Engineer: A helix-borne leucine lies at the heart of this site on a Roadblock/LAMTOR2 domain-containing protein from Batrachochytrium dendrobatidis.

Target: MHISKMEEELKILLNNSMEDILAIVICDKDGVILLKATRPNFPEHALEPAFTASFILTSDQMMKAGFGKTTQIISASGQYCTIQWGVASLFLTLFATQNANMGMMIDIGKDLHSYVQNVSDSCDSCR

Starting nanobody, numbered sequentially: QVQLQESGGGSVQAGGSLRLSCVASGSTSIIGRIDWYRQAPGKQRELVAGIKSDGGTNYGDFVKGRFTISRDNAKNTVYLQMDSLKPEDTAVYYCAATLLLSRYRGPDYWGHGTQVTVSS

The predicted pose of the binder on its target:
């Protein structure tokens, strides 16, 4: 697995992207970060594994409530907006400024799904 | 990081055909789309055709069904099949790559170009 090369590629993507995108994080079902790219000053505590567990827990609750499979979770908070997706066996999170255009963020995240699929395919332990 | 190499240019009579090739190397996994542009002397560079990593294609209005863009993923190569060529198609043709997230900035990498000359 070429983790250091893939992280370098992800950093190139972030650096060439719109300024409202603050971080791109790809993790497994347990919240373990496989790849990340962050802008300077993005706080490390925002990358805690418990955040990814919230996607799985929320998705389970939505299913129990009869709403079907969760496709994405959008969270707006006092400092950030986030969008999370499940892609294959992995989870993609975009962190954005609190005033980011969420429609554009959704489109950008969907464009990244093929890259996340390639990461999943390259990592047998990620199933 | 990404390198693009064009080939297949040359001279042809009006009504003829050419096939251009663009081979991508380096960090090809982060390429979101590859486009062909052209620039005739004294004119602005204009989009000819593009292909996204998901297979979606688009064409400039002047193409009118004469050109076809396609991709061979195993070879990291994008092709531009140009049929029914007209003298107005004479230009330097450039391959350009746009990264997955750079849709607001246009192409991130450019090839060196290949000359296409269509004589009447």
């Amino acid at each position: 697995m070429h983790i250091s090369k893939m992280e370098e590629e992800l950093k190139i993507l972030l650096n060439n992207s719109m300024e409202d995108i603050l971080a791109i994080v790809i993790c497994d079902k347990d919240g373990v970060i496989l790849l990340k790219a962050t802008r300077p000053n993005f706080p490390e505590h925002a990358l805690e594994p418990a955040f990814t567990a919230s996607f799985i827990l929320t998705s389970d609750q939505m299913m129990k409530a009869g709403f079907g499979k969760t496709t994405q979770i959008i969270s707006a908070s006092g400092q950030y907006c986030t969008i999370q997706w499940g892609v294959a066996s992995l989870f993609l999170t975009l962190f954005a400024t609190q005033n980011a255009n969420m429609g554009m963020m959704i489109d950008i995240g969907k464009d990244l799904h093929s890259y996340v699929q390639n990461v999943s395919d390259s990592c047998d332990s990620c199933r | 990081q990404v390198q693009l190499q064009e080939s297949g240019g040359g001279s042809v009579q009006a009504g003829g055909s050419l096939r251009l090739s663009c081979v991508a190397s380096g960090s090809t996994s982060i390429i979101g789309r590859i486009d062909w542009y052209r620039q005739a002397p004294g004119k602005q560079r204009e989009l000819v055709a593009g292909i996204k990593s998901d297979g979606g294609t688009n064409y400039g209005d002047f193409v009118k069904g004469r050109f076809t863009i396609s991709r061979d993923n195993a070879k990291n190569t994008v092709y531009l099949q140009m049929d029914s060529l007209k003298p107005e198609d004479t230009a330097v043709y450039y391959c350009a790559a746009t990264l997955l997230l750079s849709r607001y900035r246009g192409p991130d990498y450019w090839g060196h170009g290949t000359q296409v000359t269509v004589s009447s």

Analyst: That is the target's Leu13, met by the binder's CDR1 and CDR3 loops. All structures and binding outcomes here are computed, not measured.

Engineer: In CDR1, Ser29 hydrogen-bonds to target Glu9. Would Ser29Leu make predicted binding worse or better?

Analyst: Better, and it becomes the running best. Leucine trades that bond for packing against target Tyr115 and Asn118, probably burying more nonpolar surface.

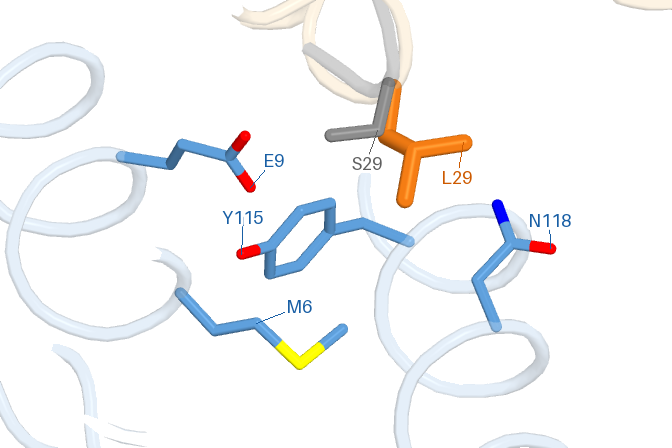
Ser29Leu, old side chain gray and new orange, with target Glu9, Tyr115 and Asn118 in blue. The close-ups each come from a single predicted structure, whose polar contacts are dashed; some don't hold up in repeat predictions, and the text doesn't count them.

Engineer: Binder Ile30 rests against target Glu9, Ile12, Leu13 and Tyr115; CDR3's Leu101 against target Leu13, Ser17, Ile108 and Leu112. Leu29Trp/Ile30Ala/Leu101Ile would impair modelled recognition. True?

Analyst: True, severely. No reliable pose emerges. Alanine may remove needed packing, but the substitutions cannot be separated.

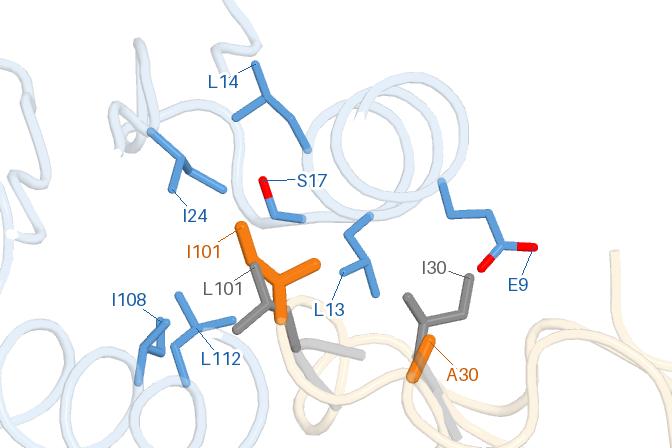
Leu101Ile and Ile30Ala with target Glu9, Leu13 and Ile108.

Engineer: In CDR3, Tyr104 grazes target Asn16, and Tyr109 has no consistent partner. Could Ile30Leu/Tyr104Ala/Tyr109Phe boost predicted affinity?

Analyst: No, it likely falls sharply, and the binder's placement becomes uncertain. Isoleucine's particular branching may matter, though either tyrosine could too.

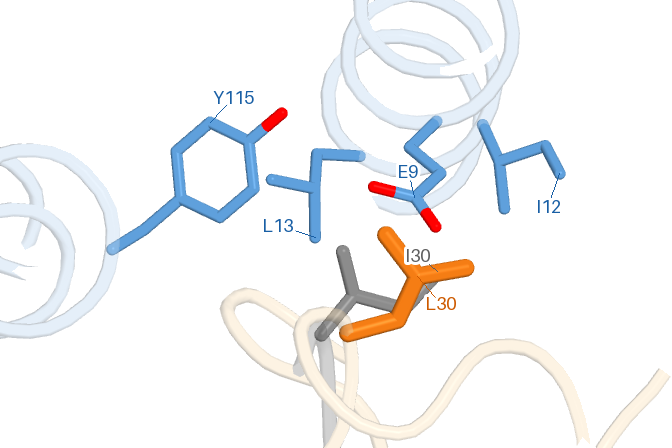
Ile30Leu with target Ile12, Leu13 and Tyr115.

Engineer: Binder Ser27 leans on target Glu9, while binder Leu100 skims target Leu13, Asp111, Ser114 and Tyr115. Is Ser27His/Leu100Thr/Leu101Trp a predicted gain or loss?

Analyst: A large loss, without a dependable complex. Tryptophan may be too bulky for the space at binder position 101.

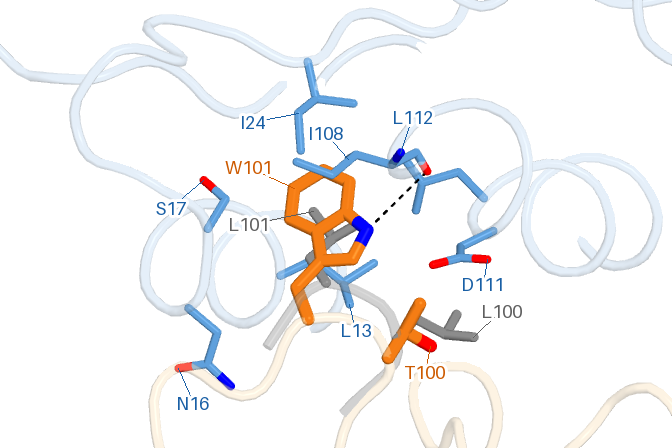
Leu101Trp and Leu100Thr with target Leu13, Ile108 and Asp111.

Engineer: CDR3's Leu99 brushes target Ile12, Leu13 and Asn16. Is Leu99Gln expected to harm binding?

Analyst: Yes, greatly, leaving no convincing pose. Such light contacts don't explain that; perhaps a long polar side chain unsettles the loop.

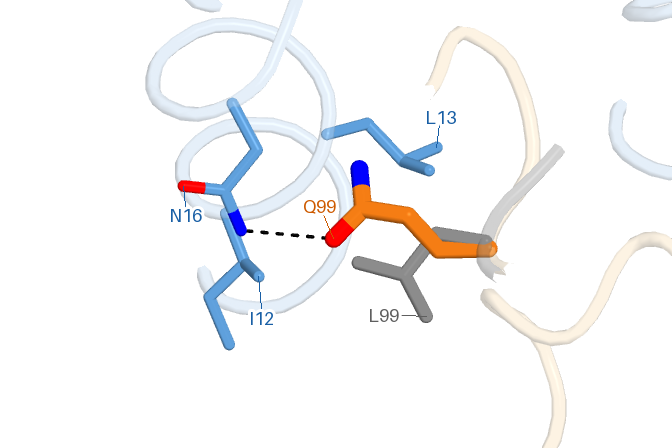
Leu99Gln with target Ile12, Leu13 and Asn16.

Engineer: Binder Gly26 just reaches target Lys5. Would Gly26Asp/Ile30Pro/Tyr104Phe, which also replaces the isoleucine on target Leu13, make computed binding worse or better?

Analyst: Far worse, with the pose unresolved. Proline could distort CDR1, as could losing glycine's flexibility.

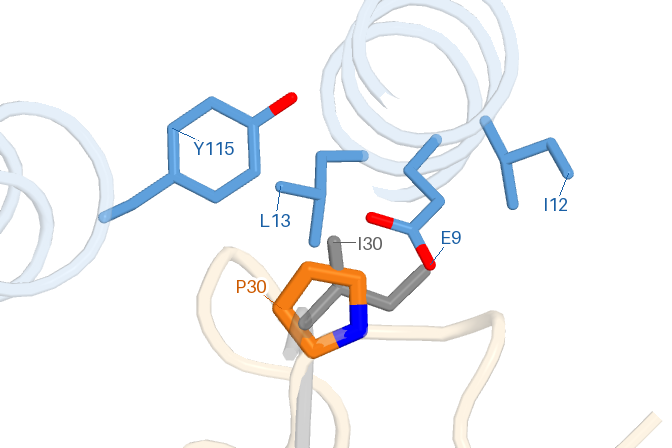
Ile30Pro with target Glu9, Ile12, Leu13 and Tyr115.

Engineer: Binder Arg103, initially paired with target Asp111, now lacks a stable partner. Leu29Val/Leu101Tyr/Arg103Glu, also replacing both packed leucines, would impair predicted recognition. True?

Analyst: True, badly, and no trustworthy arrangement appears. Tyrosine might crowd the site, and glutamate might repel target Asp111.

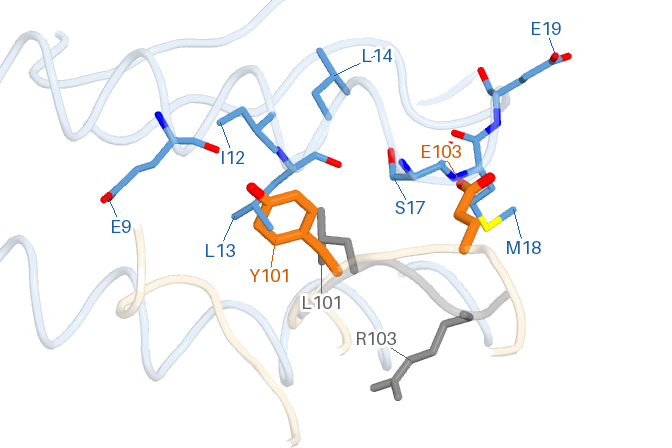
Leu101Tyr and Arg103Glu, laid onto the earlier pose, with target Leu13, Ser17 and Glu19.

Engineer: Binder Leu29 still lies against target Tyr115 and Asn118, with binder Leu99 and Tyr104 grazing target Asn16. Could Leu29Ile/Leu99Thr/Tyr104Glu boost modelled affinity?

Analyst: Yes, and this variant becomes the running best. Isoleucine keeps those partners, threonine hydrogen-bonds to target Asn16, and glutamate makes no lasting contact. Binder Ser27 gains a hydrogen bond to target Glu9, and binder Leu100 and Arg103 settle against target Leu13 and Ile108 respectively, though binder Ile30 leaves target Tyr115. Threonine's bond plausibly helps, but its effect isn't isolated.

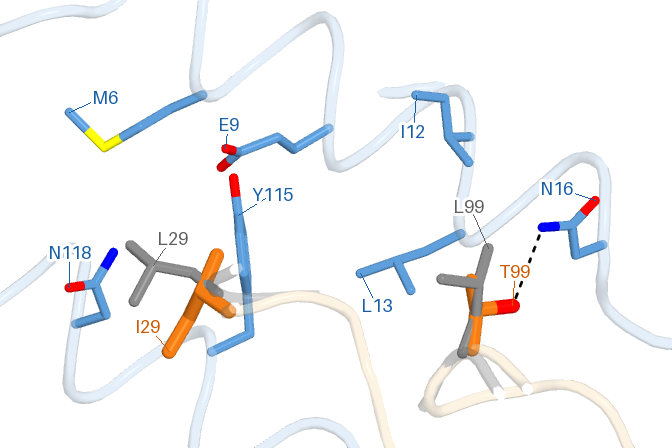
Leu29Ile and Leu99Thr with target Asn16, Tyr115 and Asn118.

Engineer: CDR3's Asp108 only skirts target Asn16. Would Asp108Pro be a gain or a loss?

Analyst: A large predicted loss. Proline holds no target contact, binder Thr99 loses its hydrogen bond, and binder Arg103 leaves target Ile108, suggesting a reshaped loop.

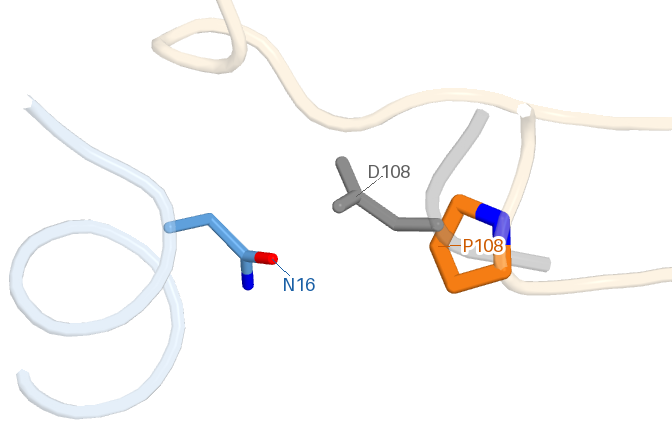
Asp108Pro with target Asn16.

Engineer: Is Asp108Ala, at that same lightly touching position, likely to be harmful?

Analyst: Yes, predicted binding drops steeply. Alanine finds no partner, and the contacts hardly explain the drop. Aspartate may support the loop's shape.

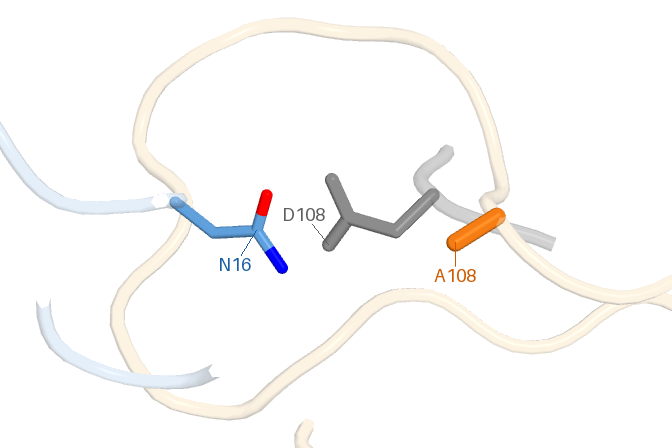
Asp108Ala with target Asn16.

Engineer: Binder Thr99, Ser102 and Arg105 hydrogen-bond to target Asn16, the serine to its backbone; the arginine also bonds to target Asn15's backbone. Would Thr99Arg/Ser102Asp/Arg105Phe make expected binding worse or better?

Analyst: Much worse, with no settled pose. Dismantling that polar network is a plausible cause.

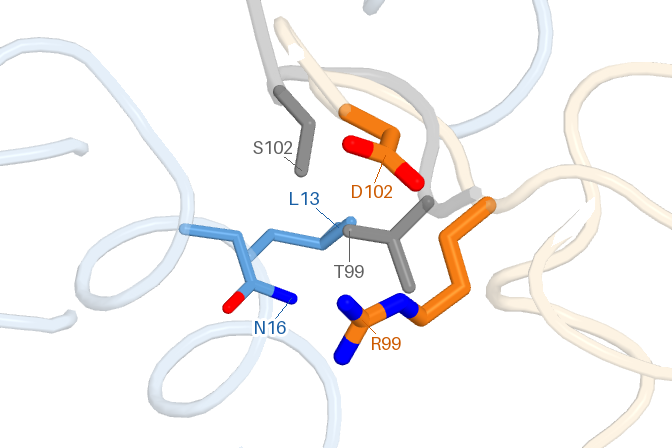
Thr99Arg and Ser102Asp with target Leu13 and Asn16.

Engineer: Thr99Ser, trimming a methyl from the threonine bonded to target Asn16, would impair predicted recognition. True?

Analyst: True, heavily. Serine keeps the bond and nestles against that asparagine, but binder Leu100 shifts from target Leu13 to Asp111. Threonine's branch may help position the loop.

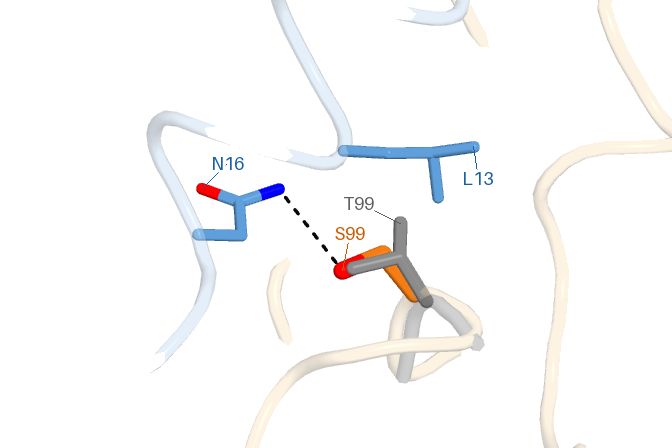
Thr99Ser with target Leu13 and Asn16.

Engineer: Binder Leu100 sits against target Leu13. Could Leu100Tyr boost computed affinity?

Analyst: No, it likely reduces it greatly. Tyrosine keeps that contact and adds target Asp111, Leu112, Ser114 and Tyr115, but binder Arg103 loses its salt bridge to target Asp111, present again in the running best. That may outweigh the extra packing.

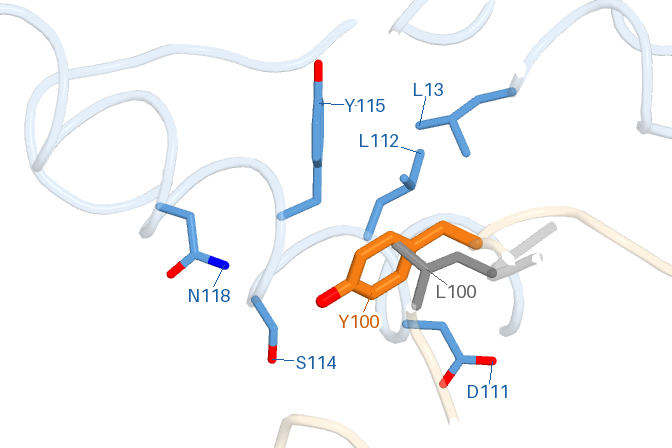
Leu100Tyr with target Leu13, Asp111 and Tyr115.

Engineer: Binder Ile29 meets target Tyr115 and Asn118, CDR1's Gly32 has no regular partner, and binder Leu101 meets target Leu13, Ser17, Ile108 and Leu112. Is Ile29Leu/Gly32Asn/Leu101Thr a gain or a loss?

Analyst: A predicted gain, carried forward. Positions 29 and 101 keep their partners, threonine adds a hydrogen bond to target Leu13's backbone, and asparagine brushes target Asp111. Binder Ile30 regains target Tyr115, and binder Leu100 adds target Asp111 and Leu112. Bonding without sacrificing packing may help, though credit belongs to the combination.

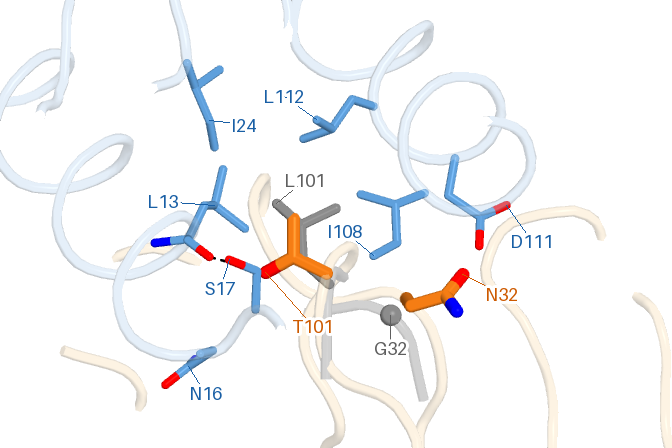
Leu101Thr and Gly32Asn with target Leu13, Ser17 and Asp111.

Engineer: Binder Ile30 spans target Glu9, Ile12, Leu13 and Tyr115; binder Asn32 and Ser102 lightly touch target Asp111 and Asn16 respectively. Is Ile30Ser/Asn32Ala/Ser102Phe expected to harm binding?

Analyst: Yes, severely; no credible complex emerges. Serine may strip away hydrophobic packing, and phenylalanine may crowd CDR3.

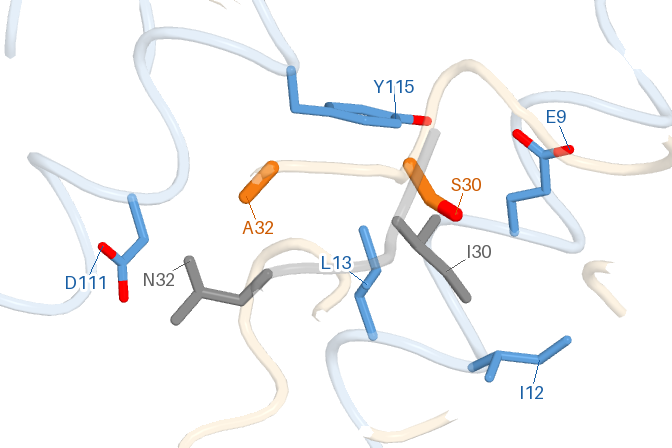
Ile30Ser and Asn32Ala with target Leu13, Asp111 and Tyr115.

Engineer: Which design is best overall?

Analyst: Ser29Leu/Gly32Asn/Leu99Thr/Leu101Thr/Tyr104Glu, with a confidently modelled interface and far better predicted binding than the start: QVQLQESGGGSVQAGGSLRLSCVASGSTLIINRIDWYRQAPGKQRELVAGIKSDGGTNYGDFVKGRFTISRDNAKNTVYLQMDSLKPEDTAVYYCAATTLTSRERGPDYWGHGTQVTVSS

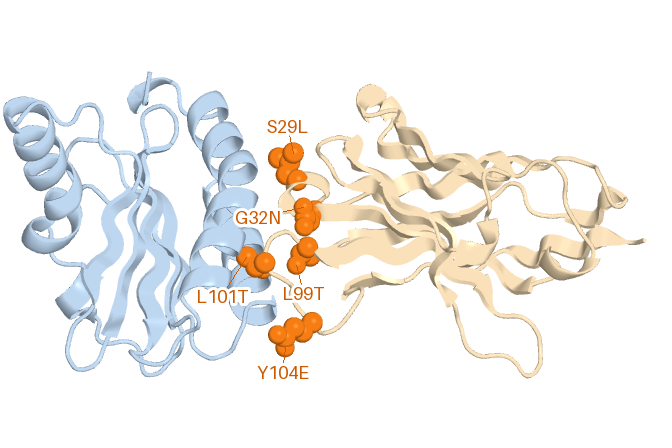
The final complex, target pale blue and binder pale orange, with substituted side chains as orange spheres.

Engineer: What does this target want from a binder?

Analyst: In CDR1, the predictions favor Ser27 bonding to target Glu9, leucine or isoleucine at 29 against target Tyr115, and Ile30 over target Ile12 and Leu13. In CDR3, they favor Leu100 between threonines at 99 and 101, which bond to target Asn16 and Leu13's backbone respectively. Binder Arg103 completes the interface, salt-bridging target Asp107 and Asp111 while lying along target Met104 and Ile108.

On the binder, they disfavor glutamine or serine at 99, tyrosine at 100, and proline or alanine replacing Asp108. Replacing Ile30 or putting aromatics at 101 also looks unfavorable, though that evidence comes only from combined substitutions.